Q: The target is a DUF3568 family protein from a Gemmatimonadales bacterium, possibly just one domain of it, and the binder is a nanobody.

Target sequence: MRSNFPLVTAILLAGCGRAMTTTLTGTSPAPTPDAFACVRSQLKALDFRQSSLDTDENRVTARQYDETVRRPDVNFRRLVDRLEIEVAPGADGAVTTLTVNASTFAESTTQRGPTEVQERTSERARTAAEAIVEKCSGGQ

Starting nanobody: EVQLVESGGGLVQAGESLRLSCAASGSISSIRGIGWYRQPPGKQREGVAAISRDGSTNYAESVKGRFAISKANAKNTVYLQMNSLRPEDTAVYYCKVWAKYVDYWGQGTQVTVSS

Backbone model:
């Protein structure tokens, strides 16, 4: 028998470097509303600000800014870490599935307003996604 | 090292009952939930039933009303009572433990339901 690694299944879209988007999954024996409440609590604890919420589908998107990064492009403003999280019954309803998509964007100012260009997922965003899956999988 | 041992599988006729048990051997520092998955022939492993640390239960729609998960008096043992079995319940049944840092899987026990 092979032991599975994990509370967490990571789906990486990259070769030798950090993925453009990092996707982590986990399962929980807890009812879906309890697992979703855990996710929202963890987002607050990690200082991610909610930018959208769908309570019917148990989906939340949250952002955290990094204004400490500097670049030669004078229009560059900051990095934006985004977590998009869905908490749903598994396909058959017996367990709860957590899916966390982490991505990072470079925000710049343009004549038409701010724009975002996706970059490889930052270590900060990856670490936050891992923490959420670890805390909210396994019925904590 | 921790191992999960399933027992209670076998060959039964449709409409009959079986009770599976899952016992943990070794030391598990913190159990957050215990559940059952199954893998039917030619299909992916799917969740069947789970019981959380606080006693809350979840069931797959296909087994609601027929299967019941419960904790034994022993802290590290759970049962899956399977009533009104159907041929489509034929699968290898796996126990899973959600622990604090890692999940554990059992080796599986075969359940075969003939019509």
């Amino acid at each position: 028998m092979r032991s599975n690694f994990p509370l967490v299944t990571a789906i990486l879209l990259a070769g030798c470097g950090r993925a453009m988007t990092t996707t982590l999954t986990g399962t929980s024996p807890a009812p879906t509303p309890d697992a979703f409440a855990c996710v929202r609590s963890q987002l607050k604890a990690l200082d991610f600000r909610q930018s959208s919420l769908d309570t019917d589908e148990n989906r939340v998107t949250a952002r955290q800014y990094d204004e400490t990064v500097r670049r030669p492009d004078v229009n560059f403003r900051r990095l934006v870490d985004r977590l998009e999280i869905e908490v749903a019954p598994g396909a058959d309803g017996a367990v709860t599935t957590l899916t966390v998509n982490a991505s990072t964007f470079a925000e710049s100012t343009t004549q038409r307003g701010p724009t975002e260009v996706q970059e490889r997922t930052s270590e900060r965003a990856r670490t936050a996604a891992e923490a959420i899956v670890e805390k909210c999988s396994g019925g904590q | 090292e921790v191992q999960l041992v399933e027992s209670g599988g076998g060959l039964v006729q449709a409409g009959e009952s079986l009770r599976l048990s899952c016992a943990a051997s070794g030391s598990i520092s913190s159990i957050r939930g215990i559940g059952w998955y199954r893998q039917p022939p030619g299909k992916q492993r799917e969740g069947v039933a789970a019981i959380s640390r606080d006693g809350s239960t979840n069931y797959a729609e296909s087994v609601k009303g027929r299967f019941a998960i419960s904790k034994a008096n022993a802290k590290n043992t759970v049962y899956l009572q399977m009533n009104s079995l159907r041929p489509e319940d034929t699968a290898v049944y796996y126990c899973k433990v959600w622990a604090k840092y890692v999940d554990y899987w059992g080796q599986g026990t075969q359940v075969t339901v003939s019509s």

How does the starting design sit?

A: All structures and binding effects here are computed, and only experiments could confirm them. Numbering is sequential along each chain, not by an antibody scheme.

The nanobody's CDR2 lies along the target's Pro29–Pro31 loop, with Ser52 and Asn58 hydrogen bonding to its backbone. From CDR3, Lys96 and Trp98 bond to target Thr27. Framework Tyr37 and Gly47 meet the target's Asp92–Val95 loop, and Arg32 of CDR1 rests against its C-terminal tail.

Q: The starting design is the first reference, and each round mutates the current one. What about threonine 57 to tyrosine?

A: This CDR2 threonine has no steady target contact. Predicted affinity decreases, and the variant cannot be placed with confidence. The contacts don't explain why.

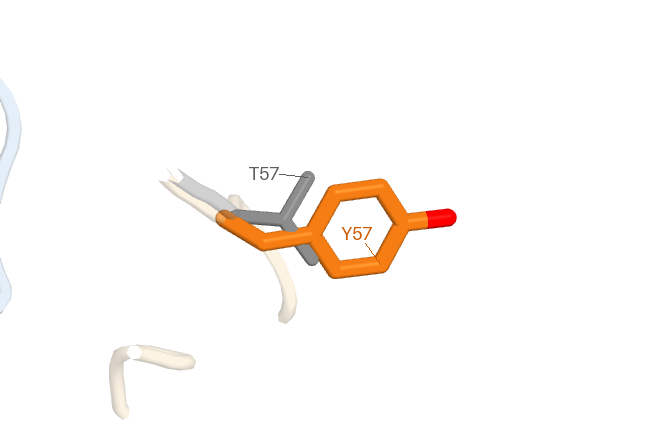
Threonine 57 to tyrosine, with the old side chain gray and the new one orange; target residues, blue in these close-ups, are too distant to appear here. Here and below, any dashes link polar atoms that lie close in one sampled model; the text goes by what most predictions agree on, which may be fewer bonds.

Q: And isoleucine 51 to valine with asparagine 58 to aspartate?

A: In CDR2, Ile51 only grazes target Pro29, while Asn58 bonds to that proline's backbone and leans on target Ala94. The pair underperforms in silico, with no reliable pose. Aspartate cannot donate a hydrogen bond to a backbone carbonyl as asparagine can, which may matter, though the valine could contribute too.

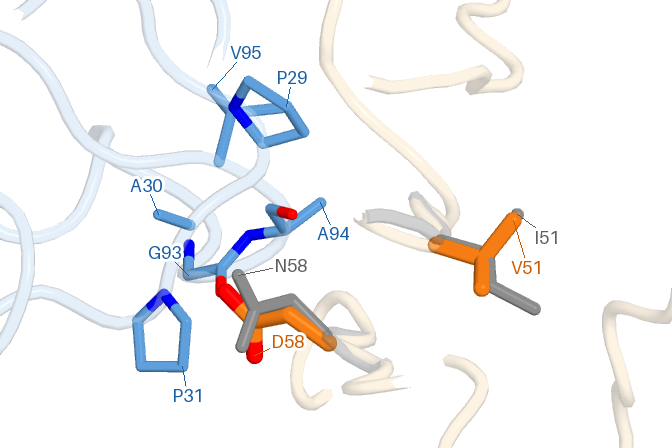
Asparagine 58 to aspartate and isoleucine 51 to valine, laid onto the reference pose beside target Pro29–Pro31 and Gly93–Val95.

Q: What does asparagine 58 to lysine do alone?

A: It replaces the same link to target Pro29 and Ala94. The result is a predicted loss, and the binding mode becomes uncertain. Lysine can donate hydrogen bonds, but is probably too long to stand in for a short amide between these two loops.

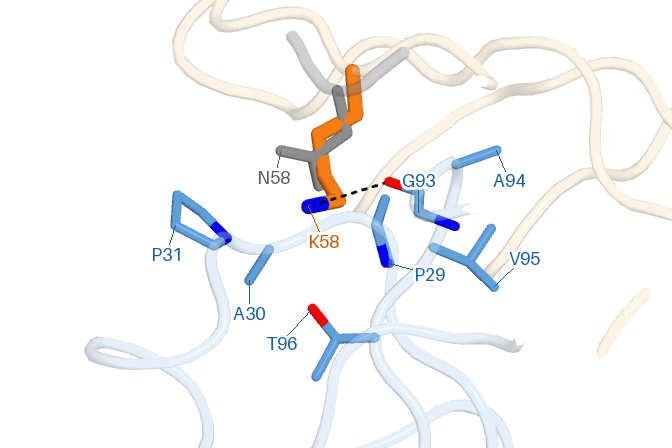
Asparagine 58 to lysine, with target Pro29–Pro31 and Gly93–Thr96.

Q: How about arginine 32 to lysine?

A: The CDR1 arginine lies against target Gly138, Gly139 and Gln140. Predicted affinity increases, making this the new reference. Lys32 hydrogen bonds to the backbone of target Glu134, Lys135 and Ser137, and the nanobody's Asp103 gains a bond to the backbone of target Gly139. A helix ends here, and its exposed carbonyls plausibly suit lysine's compact positive tip.

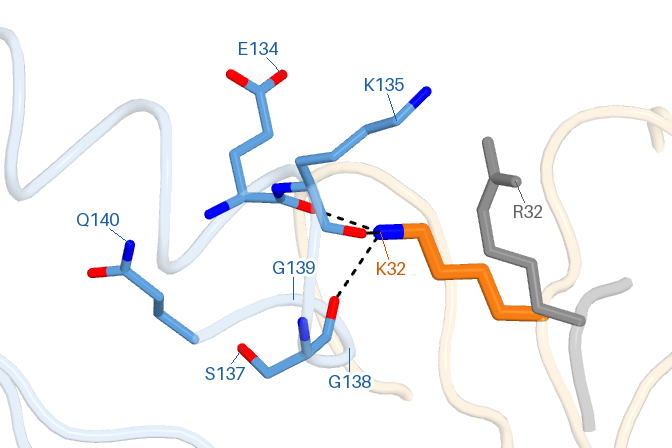
Arginine 32 to lysine, with target Glu134, Lys135 and Ser137–Gln140.

Q: What comes of tryptophan 98 to phenylalanine with alanine 99 to glycine?

A: Both are in CDR3. Trp98 bonds to target Thr27 and touches Ser28, Pro29, Val95 and Gly138, while Ala99 pairs backbone to backbone with target Gly139. The variant ranks worse and finds no convincing pose. Glycine may loosen the loop that holds the tail, but neither mutation is isolated.

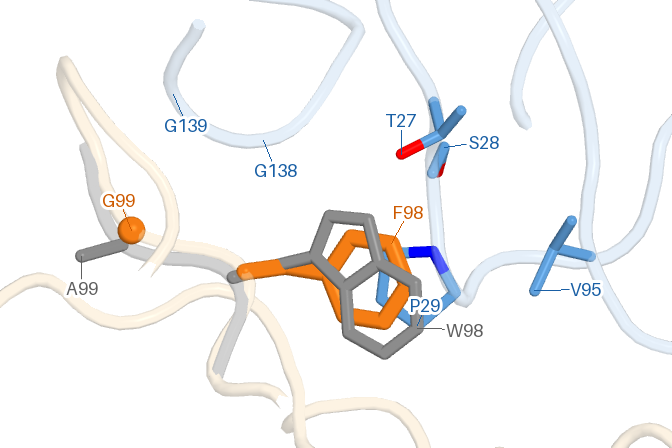
Tryptophan 98 to phenylalanine and alanine 99 to glycine, overlaid on the reference pose near target Thr27–Pro29, Val95, Gly138 and Gly139.

Q: And glycine 33 to aspartate with aspartate 103 to glutamate?

A: Gly33 in CDR1 brushes target Pro29, and Asp103 in CDR3 bonds to the backbone of target Gly139. There is a large predicted loss, with no dependable placement. A side chain at 33 might crowd the proline, or the longer glutamate might overshoot its partner.

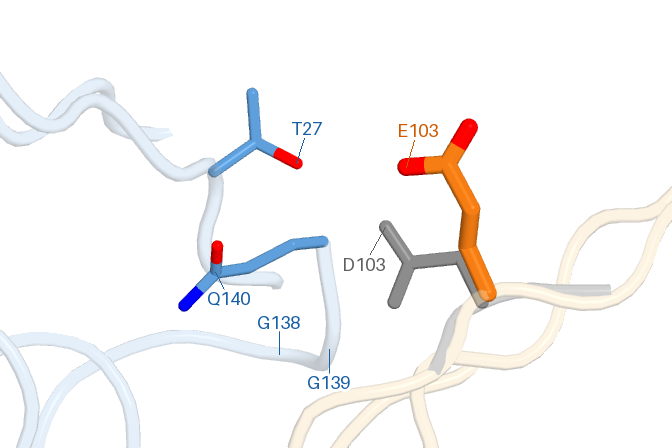
Aspartate 103 to glutamate, superimposed on the reference pose with target Thr27 and Gly138–Gln140.

Q: What about glycine 33 to leucine with lysine 100 to asparagine?

A: Gly33 skims target Pro29, and CDR3's Lys100 has only faint contact with target Glu134 and Gly139. The pair ranks far worse, and its position on the target is unresolved. Both a charged and a hydrophobic replacement at 33 have fared badly, suggesting a lack of room, although each came with another mutation.

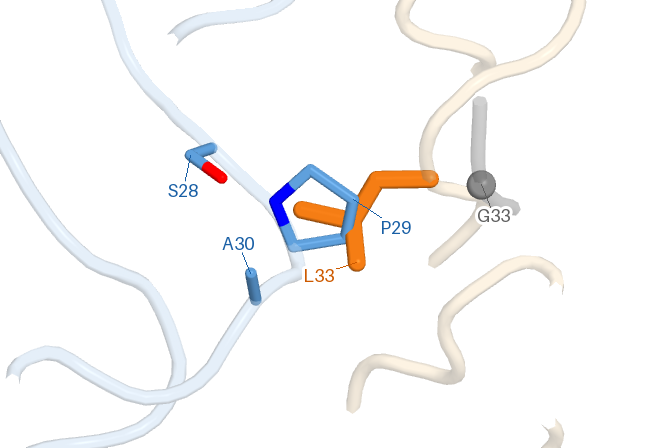
Glycine 33 to leucine, laid onto the reference pose next to target Ser28–Ala30.

Q: How does serine 56 to glycine with tyrosine 59 to leucine fare?

A: In CDR2, Ser56 sits against target Pro31, and Tyr59 lightly touches target Asp92–Ala94. The pair outperforms the reference in silico and replaces it. Gly56 just brushes target Pro29 and Pro31, and Leu59 grazes Gly93 and Ala94. Elsewhere on the nanobody, Ser52 settles against target Ala30, Asp54 is no longer close to the like charge of target Asp34, and Lys96 loses its bond to target Thr27. The benefit may come from CDR2 reseating with less repulsion, but neither mutation can take sole credit.

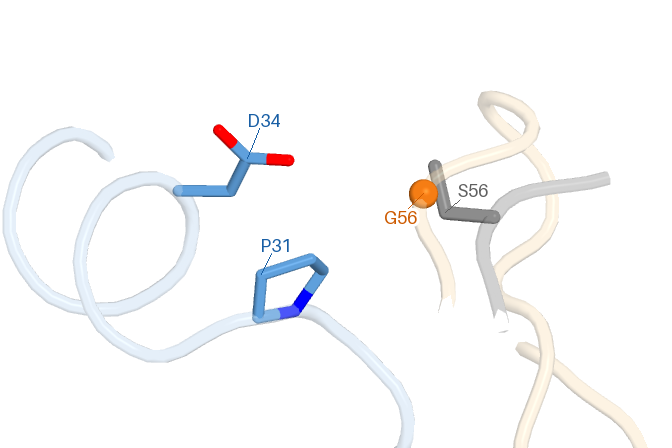
Serine 56 to glycine, with target Pro31 and Asp34.

Q: And serine 52 to valine with lysine 96 to aspartate?

A: Ser52 nestles against target Pro29 and Ala30, while Lys96 is now only marginally in touch with target Thr27. Predicted affinity decreases sharply, and no trustworthy pose emerges. Branched valine may not fit the serine's space, or the charge reversal may disturb the base of CDR3.

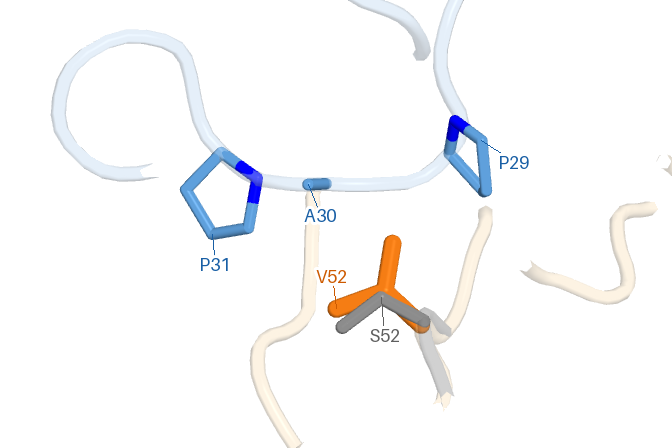
Serine 52 to valine, overlaid on the reference pose beside target Pro29–Pro31.

Q: What happens with asparagine 58 to tyrosine and leucine 59 to glutamate?

A: Asn58 now bonds to the backbone of target Pro29 and Ala30 and contacts Ala94 and Val95. Leu59 has little contact beyond grazing target Gly93 and Ala94. The pair is expected to hurt badly, leaving the pose in doubt. As with the other replacements at 58, losing a snug amide is a likely cause, though glutamate near target Asp92 could add to it.

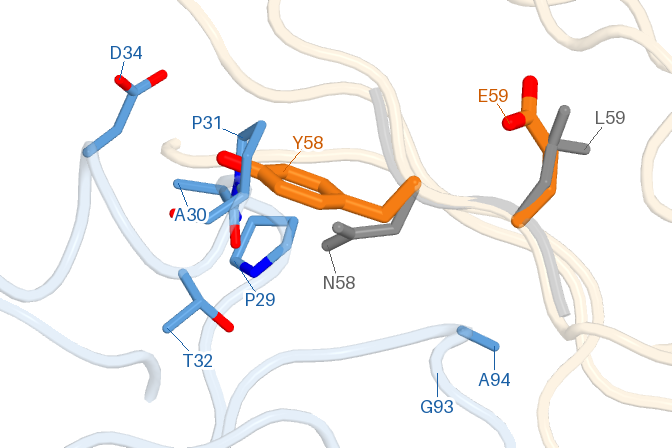
Asparagine 58 to tyrosine and leucine 59 to glutamate, superimposed on the reference pose with target Pro29–Thr32, Asp34, Gly93 and Ala94.

Q: What about lysine 32 to tyrosine with aspartate 54 to serine?

A: Lys32 bonds to the backbone of target Glu134 and Ser137, whereas Asp54 in CDR2 has no consistent partner. The variant underperforms by a wide margin in silico and cannot be placed reliably. Losing lysine's charged tip at the helix end seems the likelier cause, though the serine is not tested alone.

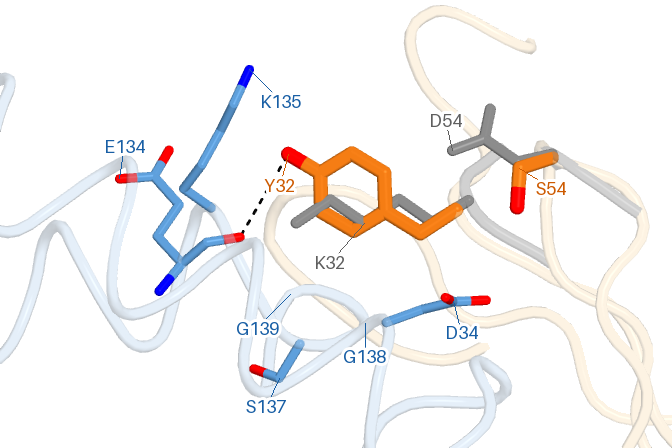
Lysine 32 to tyrosine and aspartate 54 to serine, laid onto the reference pose with target Asp34, Glu134, Lys135 and Ser137–Gly139.

Q: And threonine 57 to tyrosine, this time with tyrosine 101 to phenylalanine?

A: Thr57 now skims target Pro31, and CDR3's Tyr101 lightly touches target Glu134, Gly139 and Gln140. This is a predicted gain and becomes the reference. Both new residues keep the same faint contacts, so these offer no explanation. Tyr57 alone ranked worse in the starting design, so either Phe101 supplies the benefit or the intervening mutations change how Tyr57 is tolerated.

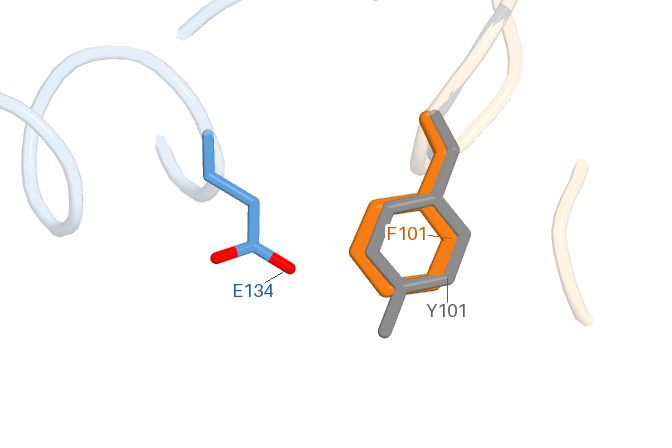
Tyrosine 101 to phenylalanine, with target Glu134.

Q: What does alanine 50 to serine with tryptophan 98 to phenylalanine give?

A: Ala50 in CDR2 rests on target Pro29. Trp98 still bonds to target Thr27 and touches Ser28, Pro29, Val95 and Gly138. The pair ranks better and is carried forward. Ser50 keeps the proline contact and adds hydrogen bonds to the backbone of target Pro29 and Ala94, bridging the two loops. Phe98 gives up tryptophan's hydrogen bonds but stays against Thr27, Pro29 and Gly138. The new hydroxyl may drive the gain, though it is not isolated. Since phenylalanine is tolerated here, the earlier loss with it may reflect Gly99 or the different background.

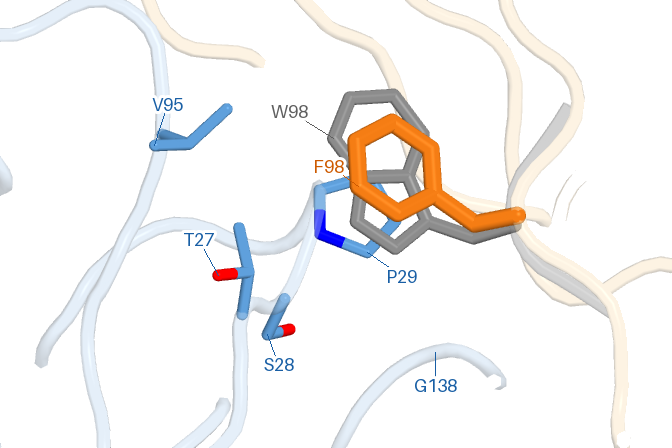
Tryptophan 98 to phenylalanine, with target Thr27–Pro29, Val95 and Gly138.

Q: How about phenylalanine 98 to valine with aspartate 103 to isoleucine?

A: Phe98 covers target Thr27, Pro29 and Gly138, and Asp103 holds the backbone of target Gly139. Predicted affinity decreases steeply, with no well-defined pose. Valine is probably too small to span the ring's patch, and isoleucine's side chain cannot hydrogen bond. Either could be responsible.

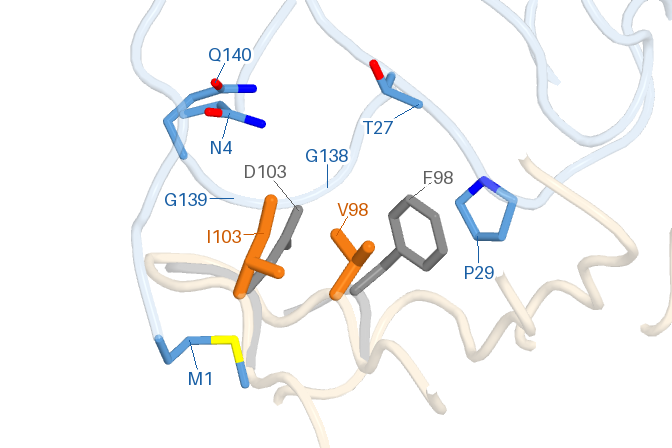
Aspartate 103 to isoleucine and phenylalanine 98 to valine, overlaid on the reference pose with target Met1, Asn4, Thr27, Pro29 and Gly138–Gln140.

Q: And glycine 56 to leucine?

A: Gly56 makes only glancing contact with target Pro29, Pro31 and Asp34. The mutation is expected to hurt, so the reference stays. Leu56 presses against Pro31 and Asp34, but more contact need not be favorable. A hydrophobic group beside a carboxylate is a poor match, and the CDR2 turn may prefer glycine's flexibility.

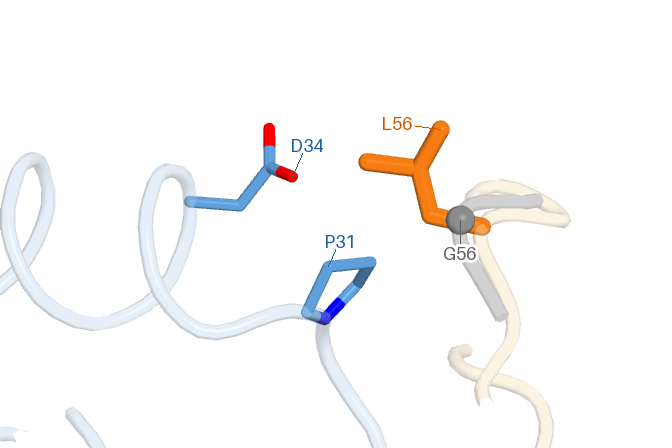
Glycine 56 to leucine, with target Pro31 and Asp34.

Q: Which design comes out best overall?

A: The one carrying Lys32, Ser50, Gly56, Tyr57, Leu59, Phe98 and Phe101. It ranks far better than the start in silico, and its interface is modelled with confidence.

Final nanobody: EVQLVESGGGLVQAGESLRLSCAASGSISSIKGIGWYRQPPGKQREGVASISRDGGYNLAESVKGRFAISKANAKNTVYLQMNSLRPEDTAVYYCKVFAKFVDYWGQGTQVTVSS

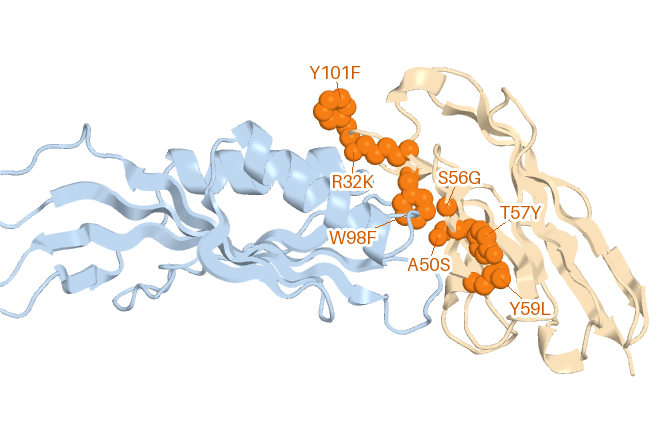
The whole final complex, with the target pale blue, the nanobody pale orange and the side chains that differ from the start as orange spheres.

Q: What does this target want from a binder?

A: The predictions favor hydrogen bonds to its exposed backbone, arranged around an aromatic contact. At the target's Pro29 and Ala94 loops, that means short polar nanobody residues: Ser50, Ser52 and Asn58. An aromatic ring at 98 covers target Thr27, Pro29 and Gly138. Lys32 caps the target's last helix, while Asp103 and the backbones of Ala99 and Phe101 hold its tail. Framework Gly47 and Ala60 meet target Asp92.

The predictions argue against replacing Asn58 or Lys32 and against bulk at 56. Side chains at 33, valine at 52 or 98, glycine at 99, and replacements of Lys96 or Asp103 also look unfavorable, though that evidence comes only from paired mutations.